# Mutations in a minibinder against a DUF4913 domain-containing protein

The binder covered a largely helical surface of a DUF4913 domain-containing protein from Actinomycetes. This surface combined alanines, leucines and tryptophan with acidic side chains, while adjoining loops contributed arginine and histidine. All structures and binding outcomes were computed rather than measured, and may be mistaken.

Target sequence: MSASLADAGPDGPDAWASDTAEPEPLFSNPEEFVVEFLSPLIQRRLGGSYTWCPRWWAHAEGLLRITALWETWEHFRYEGALGMSTWLLHHADPHLAVLLSKDNGPFSSCKPDRHVALPPLPHEPAPDGMWMAAAFSDSRPDGMDVNSSES

Starting binder, 94 residues: GPSEEDVEEFKRRMRALAERLAEELRELGVSEKTVEWVKKIIEGFIESEGSADDFIGVQRVIAQHLFRGDEEKFNKMMEIAEEQYEVAKELERR

Here is the predicted structure of the unmutated complex.
Amino acid sequence: MSASLADAGPDGPDAWASDTAEPEPLFSNPEEFVVEFLSPLIQRRLGGSYTWCPRWWAHAEGLLRITALWETWEHFRYEGALGMSTWLLHHADPHLAVLLSKDNGPFSSCKPDRHVALPPLPHEPAPDGMWMAAAFSDSRPDGMDVNSSES
Amino acid sequence: GPSEEDVEEFKRRMRALAERLAEELRELGVSEKTVEWVKKIIEGFIESEGSADDFIGVQRVIAQHLFRGDEEKFNKMMEIAEEQYEVAKELERR
């Protein structure tokens, strides 16, 4: 697994970088990962408590979680006997529980053959001055030469 | 709602910005394979006429993935994505 910098290659330190560099990923992007690995792996009945979106990449949360799954899979596939178990328990299970959930996942309004866009989380501006209140400024040194005022 | 001419104008403007993004990514040293992947994602949104809010969110995730730790590249990509967001919002207002 690990090679010291001194042992990187036959001719010294410059050669070690190629032997100790993280391997090139097997897949070039998250779509290849989904098509070649994740989709064939996950064979679950959809339509009950599980759902999916054919345009998973069109959901920001979907894209983020799938990219994280792909990148962690690329890492853990080299971690010996524990690698895939670690990936499944700590990365795939939690992300898939969210992604596949018809009740509360990012694809909850989608069907296996139909994408439905959802609005982002709503937000309203905080009241003027909320972040300037003394509670948020208590650690600010008194008498600084900044132009801002606490009033 | 938007006319067919409004939609074609939207698509034309979005594609022009996508080509500008591709040029800037190449200048920053991003591989051609990655540039083509980014262009395909943008084209998918253009053809779906999807939500502008979804588009900017997806572009932010892509930029974070590609350029974690590289503030200059991240900011340049998001600058163009914000221009594309405004073009998409203009269509939605019609």

From binder helix 2, K33 hydrogen-bonded to target S28, and W37 lay against target N29 and P30. Along helix 3, D53 met target P120, and V58, V61 and I62 together covered target A58, A60, L63 and L64. Further on, H65 and R68 engaged target E71. Throughout, residues belong to the binder unless marked as the target's. The starting binder served as the first working design.

1. D54V/R68S was predicted to bind more weakly than the starting design and was set aside. D54, in helix 3, had only grazed target A58, A117 and L118, whereas loop residue R68 had formed a salt bridge with target E71. The mutant could not be placed reliably on the target. Serine cannot supply that charge pair, but the loss of the acid at position 54 may also have mattered.

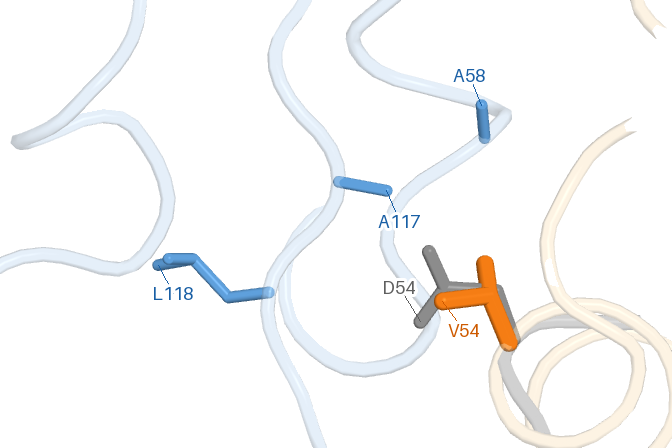
D54V is overlaid on the earlier design's pose, with the old side chain gray, the new one orange, and target A58, A117 and L118 blue. Only one of the repeated predictions is pictured each time, with dashes for its possible hydrogen bonds; the discussion ignores those that don't recur across predictions.

2. G57Y/V61N underperformed in silico and was not kept. In helix 3, G57 had sat lightly against target A60, and V61 had rested on target L63 and L64. No dependable binding mode emerged. Tyrosine may have been too large for the space beside the alanine, and asparagine would have brought a polar amide against leucine side chains that cannot hydrogen-bond to it.

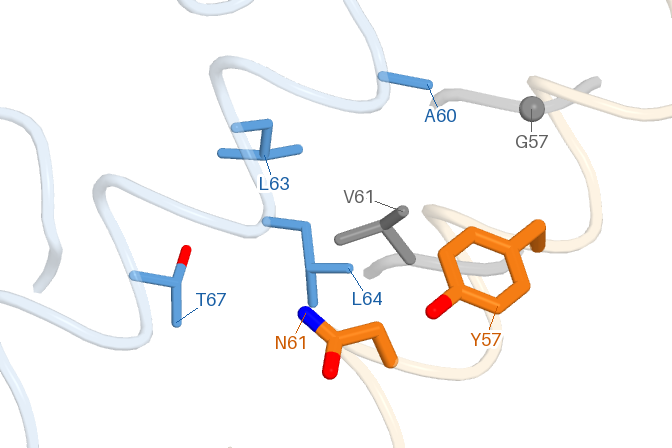
G57Y and V61N are shown with target A60, L63, L64 and T67.

3. F45A/V58S/H65N was a poorer predicted binder, so the starting design remained. F45, in helix 2, had made no persistent contact. In helix 3, V58 had covered target A58 and A60, while H65 had lain against target T67, W70 and E71, hydrogen-bonding to the glutamate. The mutant's placement was uncertain. Each mutation shrank a side chain, suggesting lost packing at the interface or within the binder.

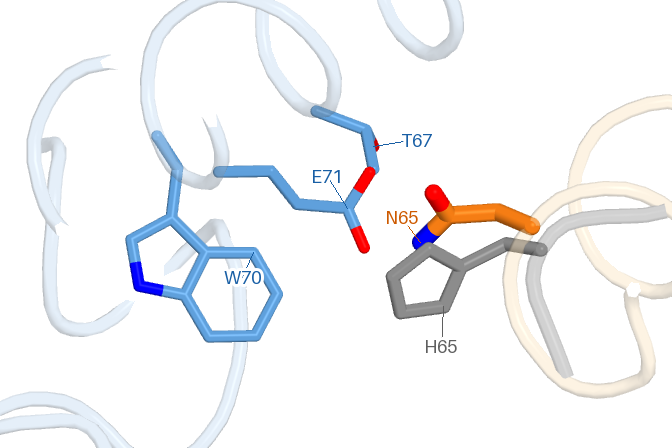
H65N is overlaid on the earlier pose beside target T67, W70 and E71.

4. S48E/D54E was predicted to bind more tightly and became the working design. Loop residue S48 had only brushed target R55, but E48 lay against it and formed a salt bridge. E54 exchanged the aspartate's marginal contacts for a hydrogen bond to target H115 and closer packing with target A117. Glutamate's charge and reach plausibly suited these target loops, although neither mutation was tested alone.

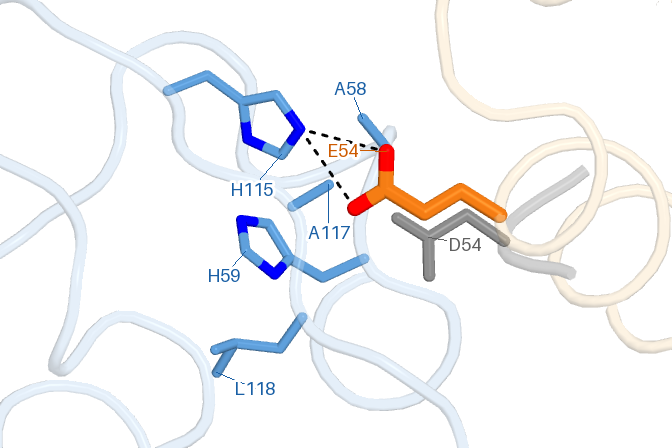
D54E is shown with target A58, H59, H115, A117 and L118.

5. With K33S/D53L/V58L, predicted binding was far weaker, and the mutant was discarded. K33 had hydrogen-bonded to target S28, D53 had by now only skimmed target P120, and V58 had fitted against target A58 and A60. The new complex could not be modelled with confidence. Serine may have been too short to retain the hydrogen bond, or leucine too bulky for the site over the alanines.

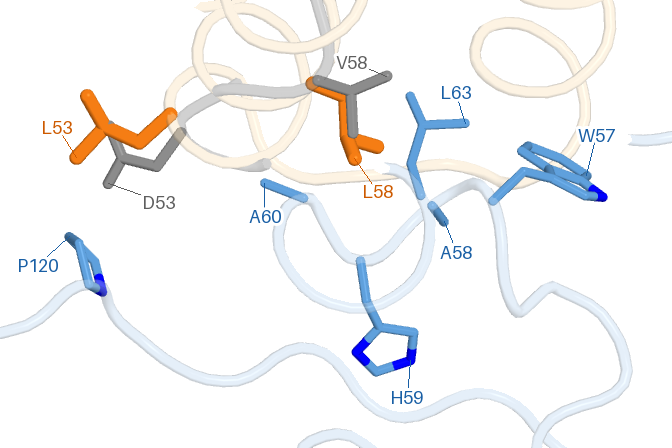
D53L and V58L are overlaid on the earlier pose with target W57, A58, H59, A60, L63 and P120.

6. A16E/H65Y was predicted to be neutral and was not carried forward. Position 16, in helix 1, had no lasting contact before or after. Y65 retained the histidine's packing with target T67 and E71 and, in a shifted pose, also reached target W16 and L64. The larger ring was thus accommodated, but its broader contact came with no net predicted gain.

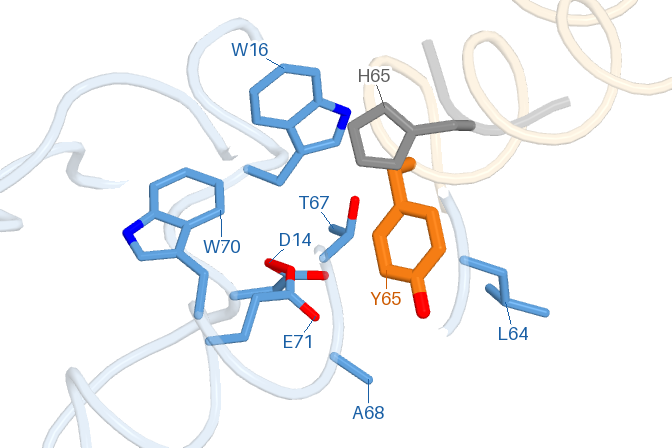
H65Y is shown with target D14, W16, L64, T67, A68, W70 and E71.

7. G44L/E48D performed about as well as the working design in silico and did not replace it. G44, in helix 2, had lightly touched target W57, whereas L44 found no stable partner. D48 kept the salt bridge to target R55 without the glutamate's packing. The binder shifted, and K33 lost its hydrogen bond to target S28. Charge may therefore have mattered more than length at position 48.

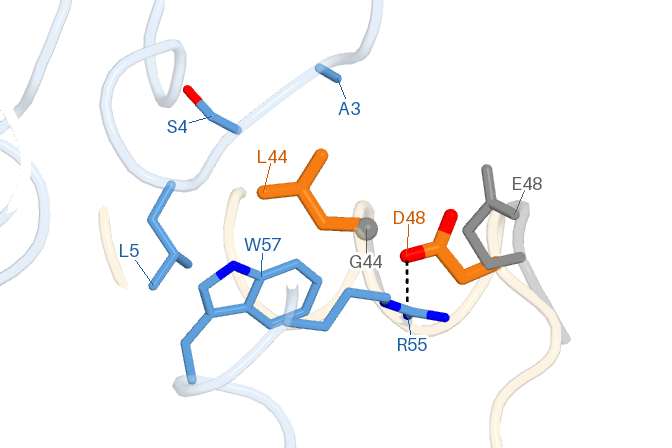
G44L and E48D are shown with target A3, S4, L5, R55 and W57, with the old binder overlaid on the new pose.

8. K33D/V61L was predicted to be deleterious and was dropped. K33 had hydrogen-bonded to target S28, and V61 had nestled among target A60, L63 and L64. With no reliable pose for the mutant, the cause remained tentative. Aspartate would have put negative charge near target E31 and E32, while leucine, though hydrophobic, may have fitted less well than the compact valine.

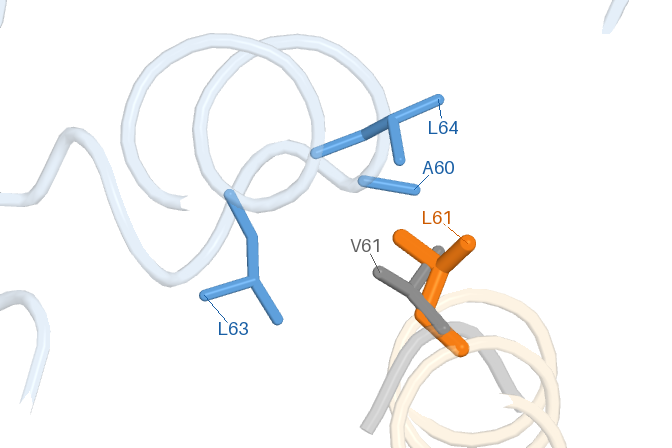
V61L is shown with target A60, L63 and L64.

9. A18G/H65R outperformed the working design in silico by a wide margin and replaced it. Position 18, in helix 1, made no consistent contact in either form. R65 preserved the packing with target T67 and E71 and added a salt bridge to the latter. Elsewhere, K33 gained a salt bridge to target E32, and W37 gained packing and a hydrogen bond with target E31. Closer engagement of these acidic residues may have contributed, but the effects of the two mutations were not separated.

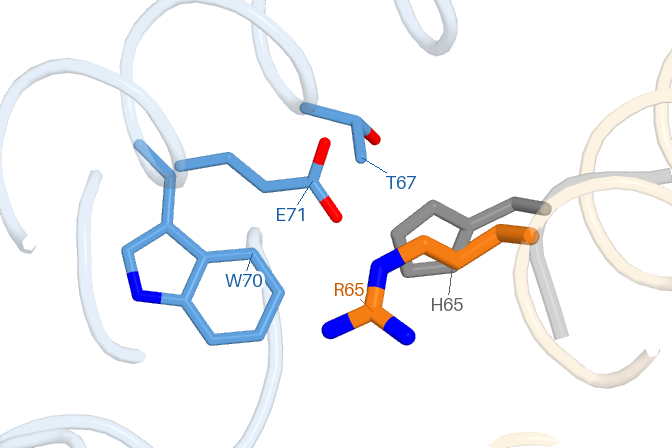
H65R is shown with target T67, W70 and E71.

10. F10Y/R65H left predicted binding essentially unchanged, and the working design kept F10 and R65. Position 10, in helix 1, did not engage the target as either residue. The restored histidine lay against target T67, W70 and E71, with a hydrogen bond in place of the salt bridge. This argued against attributing the preceding gain to the arginine's charge alone.

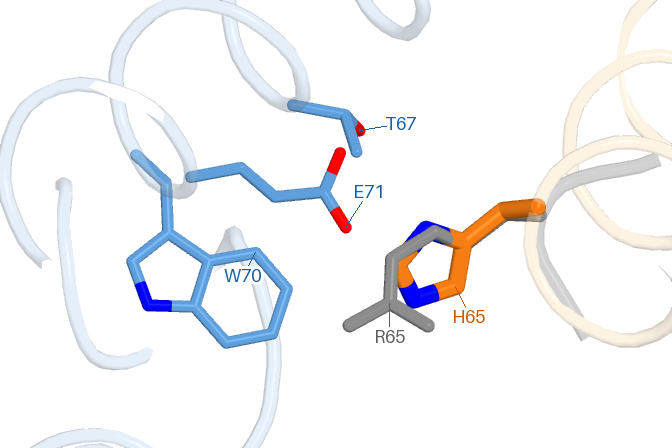
R65H is shown with target T67, W70 and E71.

11. G57Y/I62F was a far poorer predicted binder and was rejected. G57 had just reached target A60, and I62, also in helix 3, had leaned on target L63. No trustworthy arrangement of the complex was obtained. The aromatic rings probably crowded a closely fitting helix face. This agreed with mutant 2, although G57Y had a partner mutation on both occasions.

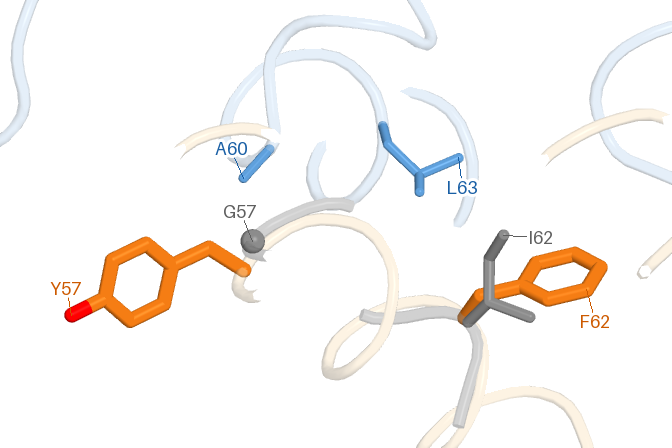
G57Y and I62F are shown with target A60 and L63.

12. K40F/V61I was predicted to bind much more weakly and was not retained. In helix 2, F40 lost the lysine's salt bridge to target E31 and made no regular contact instead. I61 still met target L63 and L64 but no longer target A60. The pose shifted: K33 lost its packing with target S28 and salt bridge to target E32, and W37 left target N29. Lost charge pairing, extra bulk at position 61, or both could have been responsible.

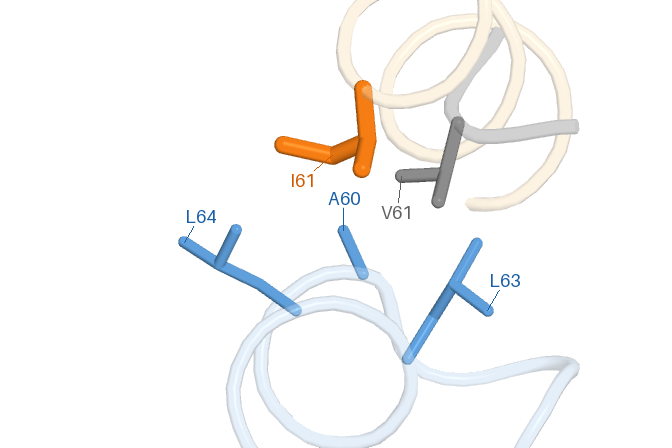
V61I is shown with target A60, L63 and L64.

13. S51A/A88M/R94Q was predicted to be beneficial, and all three mutations entered the working design. Loop residue S51 had made glancing contact with target A117, which A51 did not maintain. Position 88 in helix 4 and position 94 at the chain's end had no sustained contact before or after. The binder settled differently on the target, but the contacts did not explain the improvement.

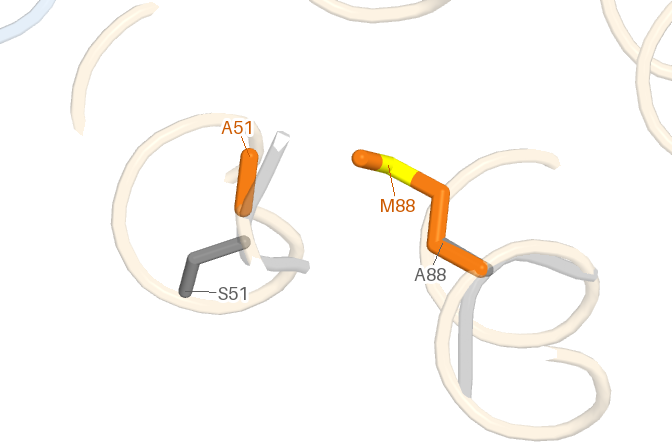
S51A and A88M are shown with the old binder overlaid on the new pose and no target residue near enough to draw.

14. G50L/Q59M/E79K matched the working design in silico and was not adopted. Unlike the glycine, loop residue L50 rested against target W57, but the backbone hydrogen bond from G44 to target R55 disappeared. Position 59 in helix 3 and position 79 in helix 4 remained without steady contacts. The hydrophobic gain and the polar loss may have offset each other.

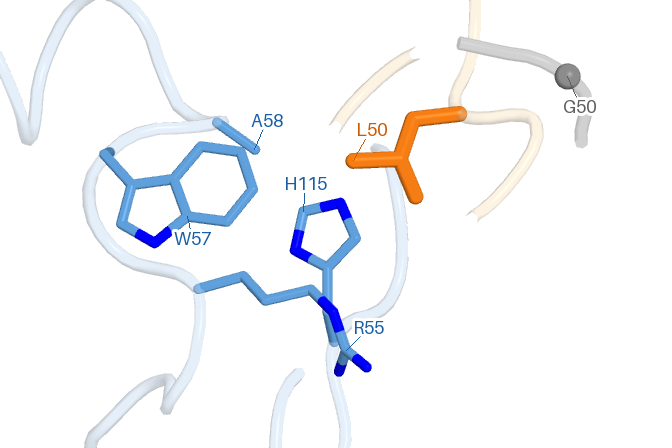
G50L is shown with target R55, W57, A58 and H115, with the old binder overlaid on the new pose.

15. G50L/E71S/E79K was predicted to be neutral, leaving the working design in place. The binder's own E71 and E79, in helix 4, had no persistent target partners, and neither did their replacements. The pose shifted, and L50 again met target W57 while G44 lost its backbone hydrogen bond to target R55, consistent with the same trade-off.

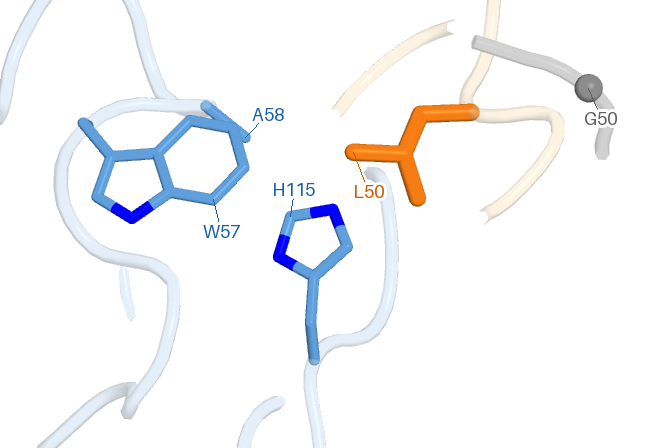
G50L appears beside target W57, A58 and H115, with the old binder superimposed on the new pose.

16. For K40R/R65E, predicted binding was about the same, and neither mutation was kept. R40 preserved the salt bridge to target E31, as expected of another basic residue. E65 lay against target L64 and T67, but replaced the salt bridge to target E71 with a nearby like charge. Unless R40 compensated, this tolerance of a charge reversal suggested that position 65 did not require a positive side chain.

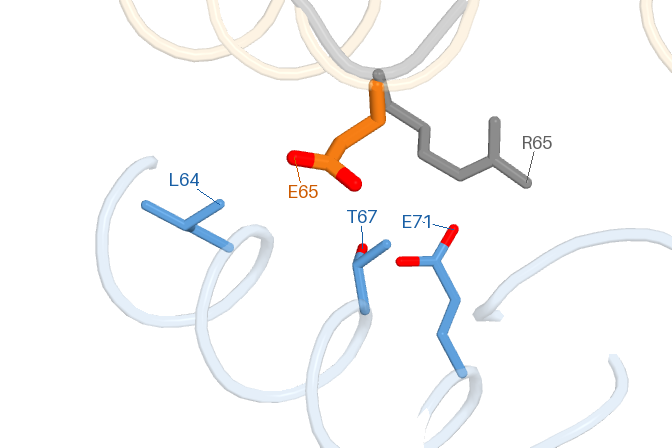
R65E is shown with target L64, T67 and E71.

17. A16E/K39R/G50L was neither a better nor a poorer predicted binder and was set aside. Position 16 in helix 1 and position 39 in helix 2 made no lasting contact in either form. Once more, L50 reached target W57 and the G44 backbone lost its hydrogen bond to target R55. As the only mutation shared with both mutants 14 and 15, G50L was the likely source of this exchange.

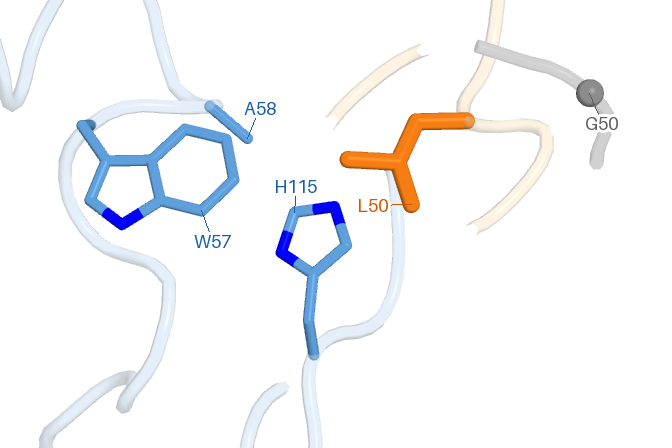
G50L is drawn with target W57, A58 and H115, with the old binder placed on the new pose.

The best design overall was mutant 13, which carried A18G/S48E/S51A/D54E/H65R/A88M/R94Q and was a far better predicted binder than the starting design.

Final binder: GPSEEDVEEFKRRMRALGERLAEELRELGVSEKTVEWVKKIIEGFIEEEGAADEFIGVQRVIAQRLFRGDEEKFNKMMEIAEEQYEVMKELERQ

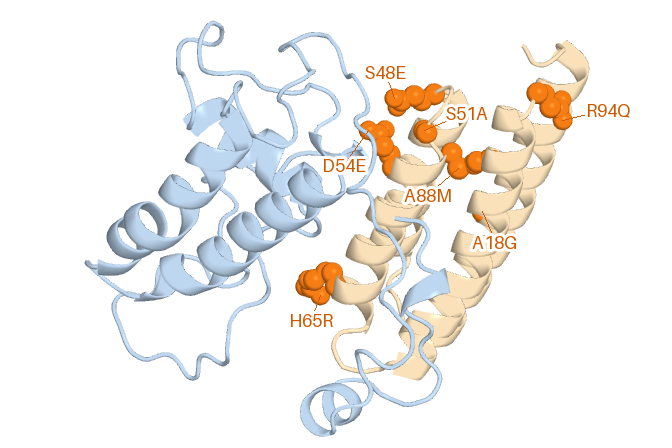
The whole final complex is shown with the target pale blue, the binder pale orange, and side chains that differ from the start as orange spheres.

At the centre of the interface, the predictions favored a compact hydrophobic face on helix 3, with V58, V61 and I62 over target A58, A60, L63 and L64, and glycine alongside at position 57. Every mutant with a larger or more polar residue at these positions underperformed in silico, although each carried more than one mutation. In the final model, I41 and F45 extended this nonpolar surface onto target W57, and D53 lay against target P120.

Around that centre, the predictions favored complementary polar groups. These were lysine at position 33 for target S28 and E32, lysine or arginine at 40 for target E31, and tryptophan at 37 across target N29 to E31. An acid at 48 suited target R55, glutamate at 54 reached target H115, and R68 paired with target E71. Position 65 appeared permissive, accepting histidine, tyrosine, arginine or glutamate, each of which lay against target T67. Leucine at 50 brought no net predicted benefit. The changes to avoid, on these predictions, were added bulk or polarity on the central face of helix 3 and, more tentatively, removal of the charges at positions 33, 40, 54 and 68.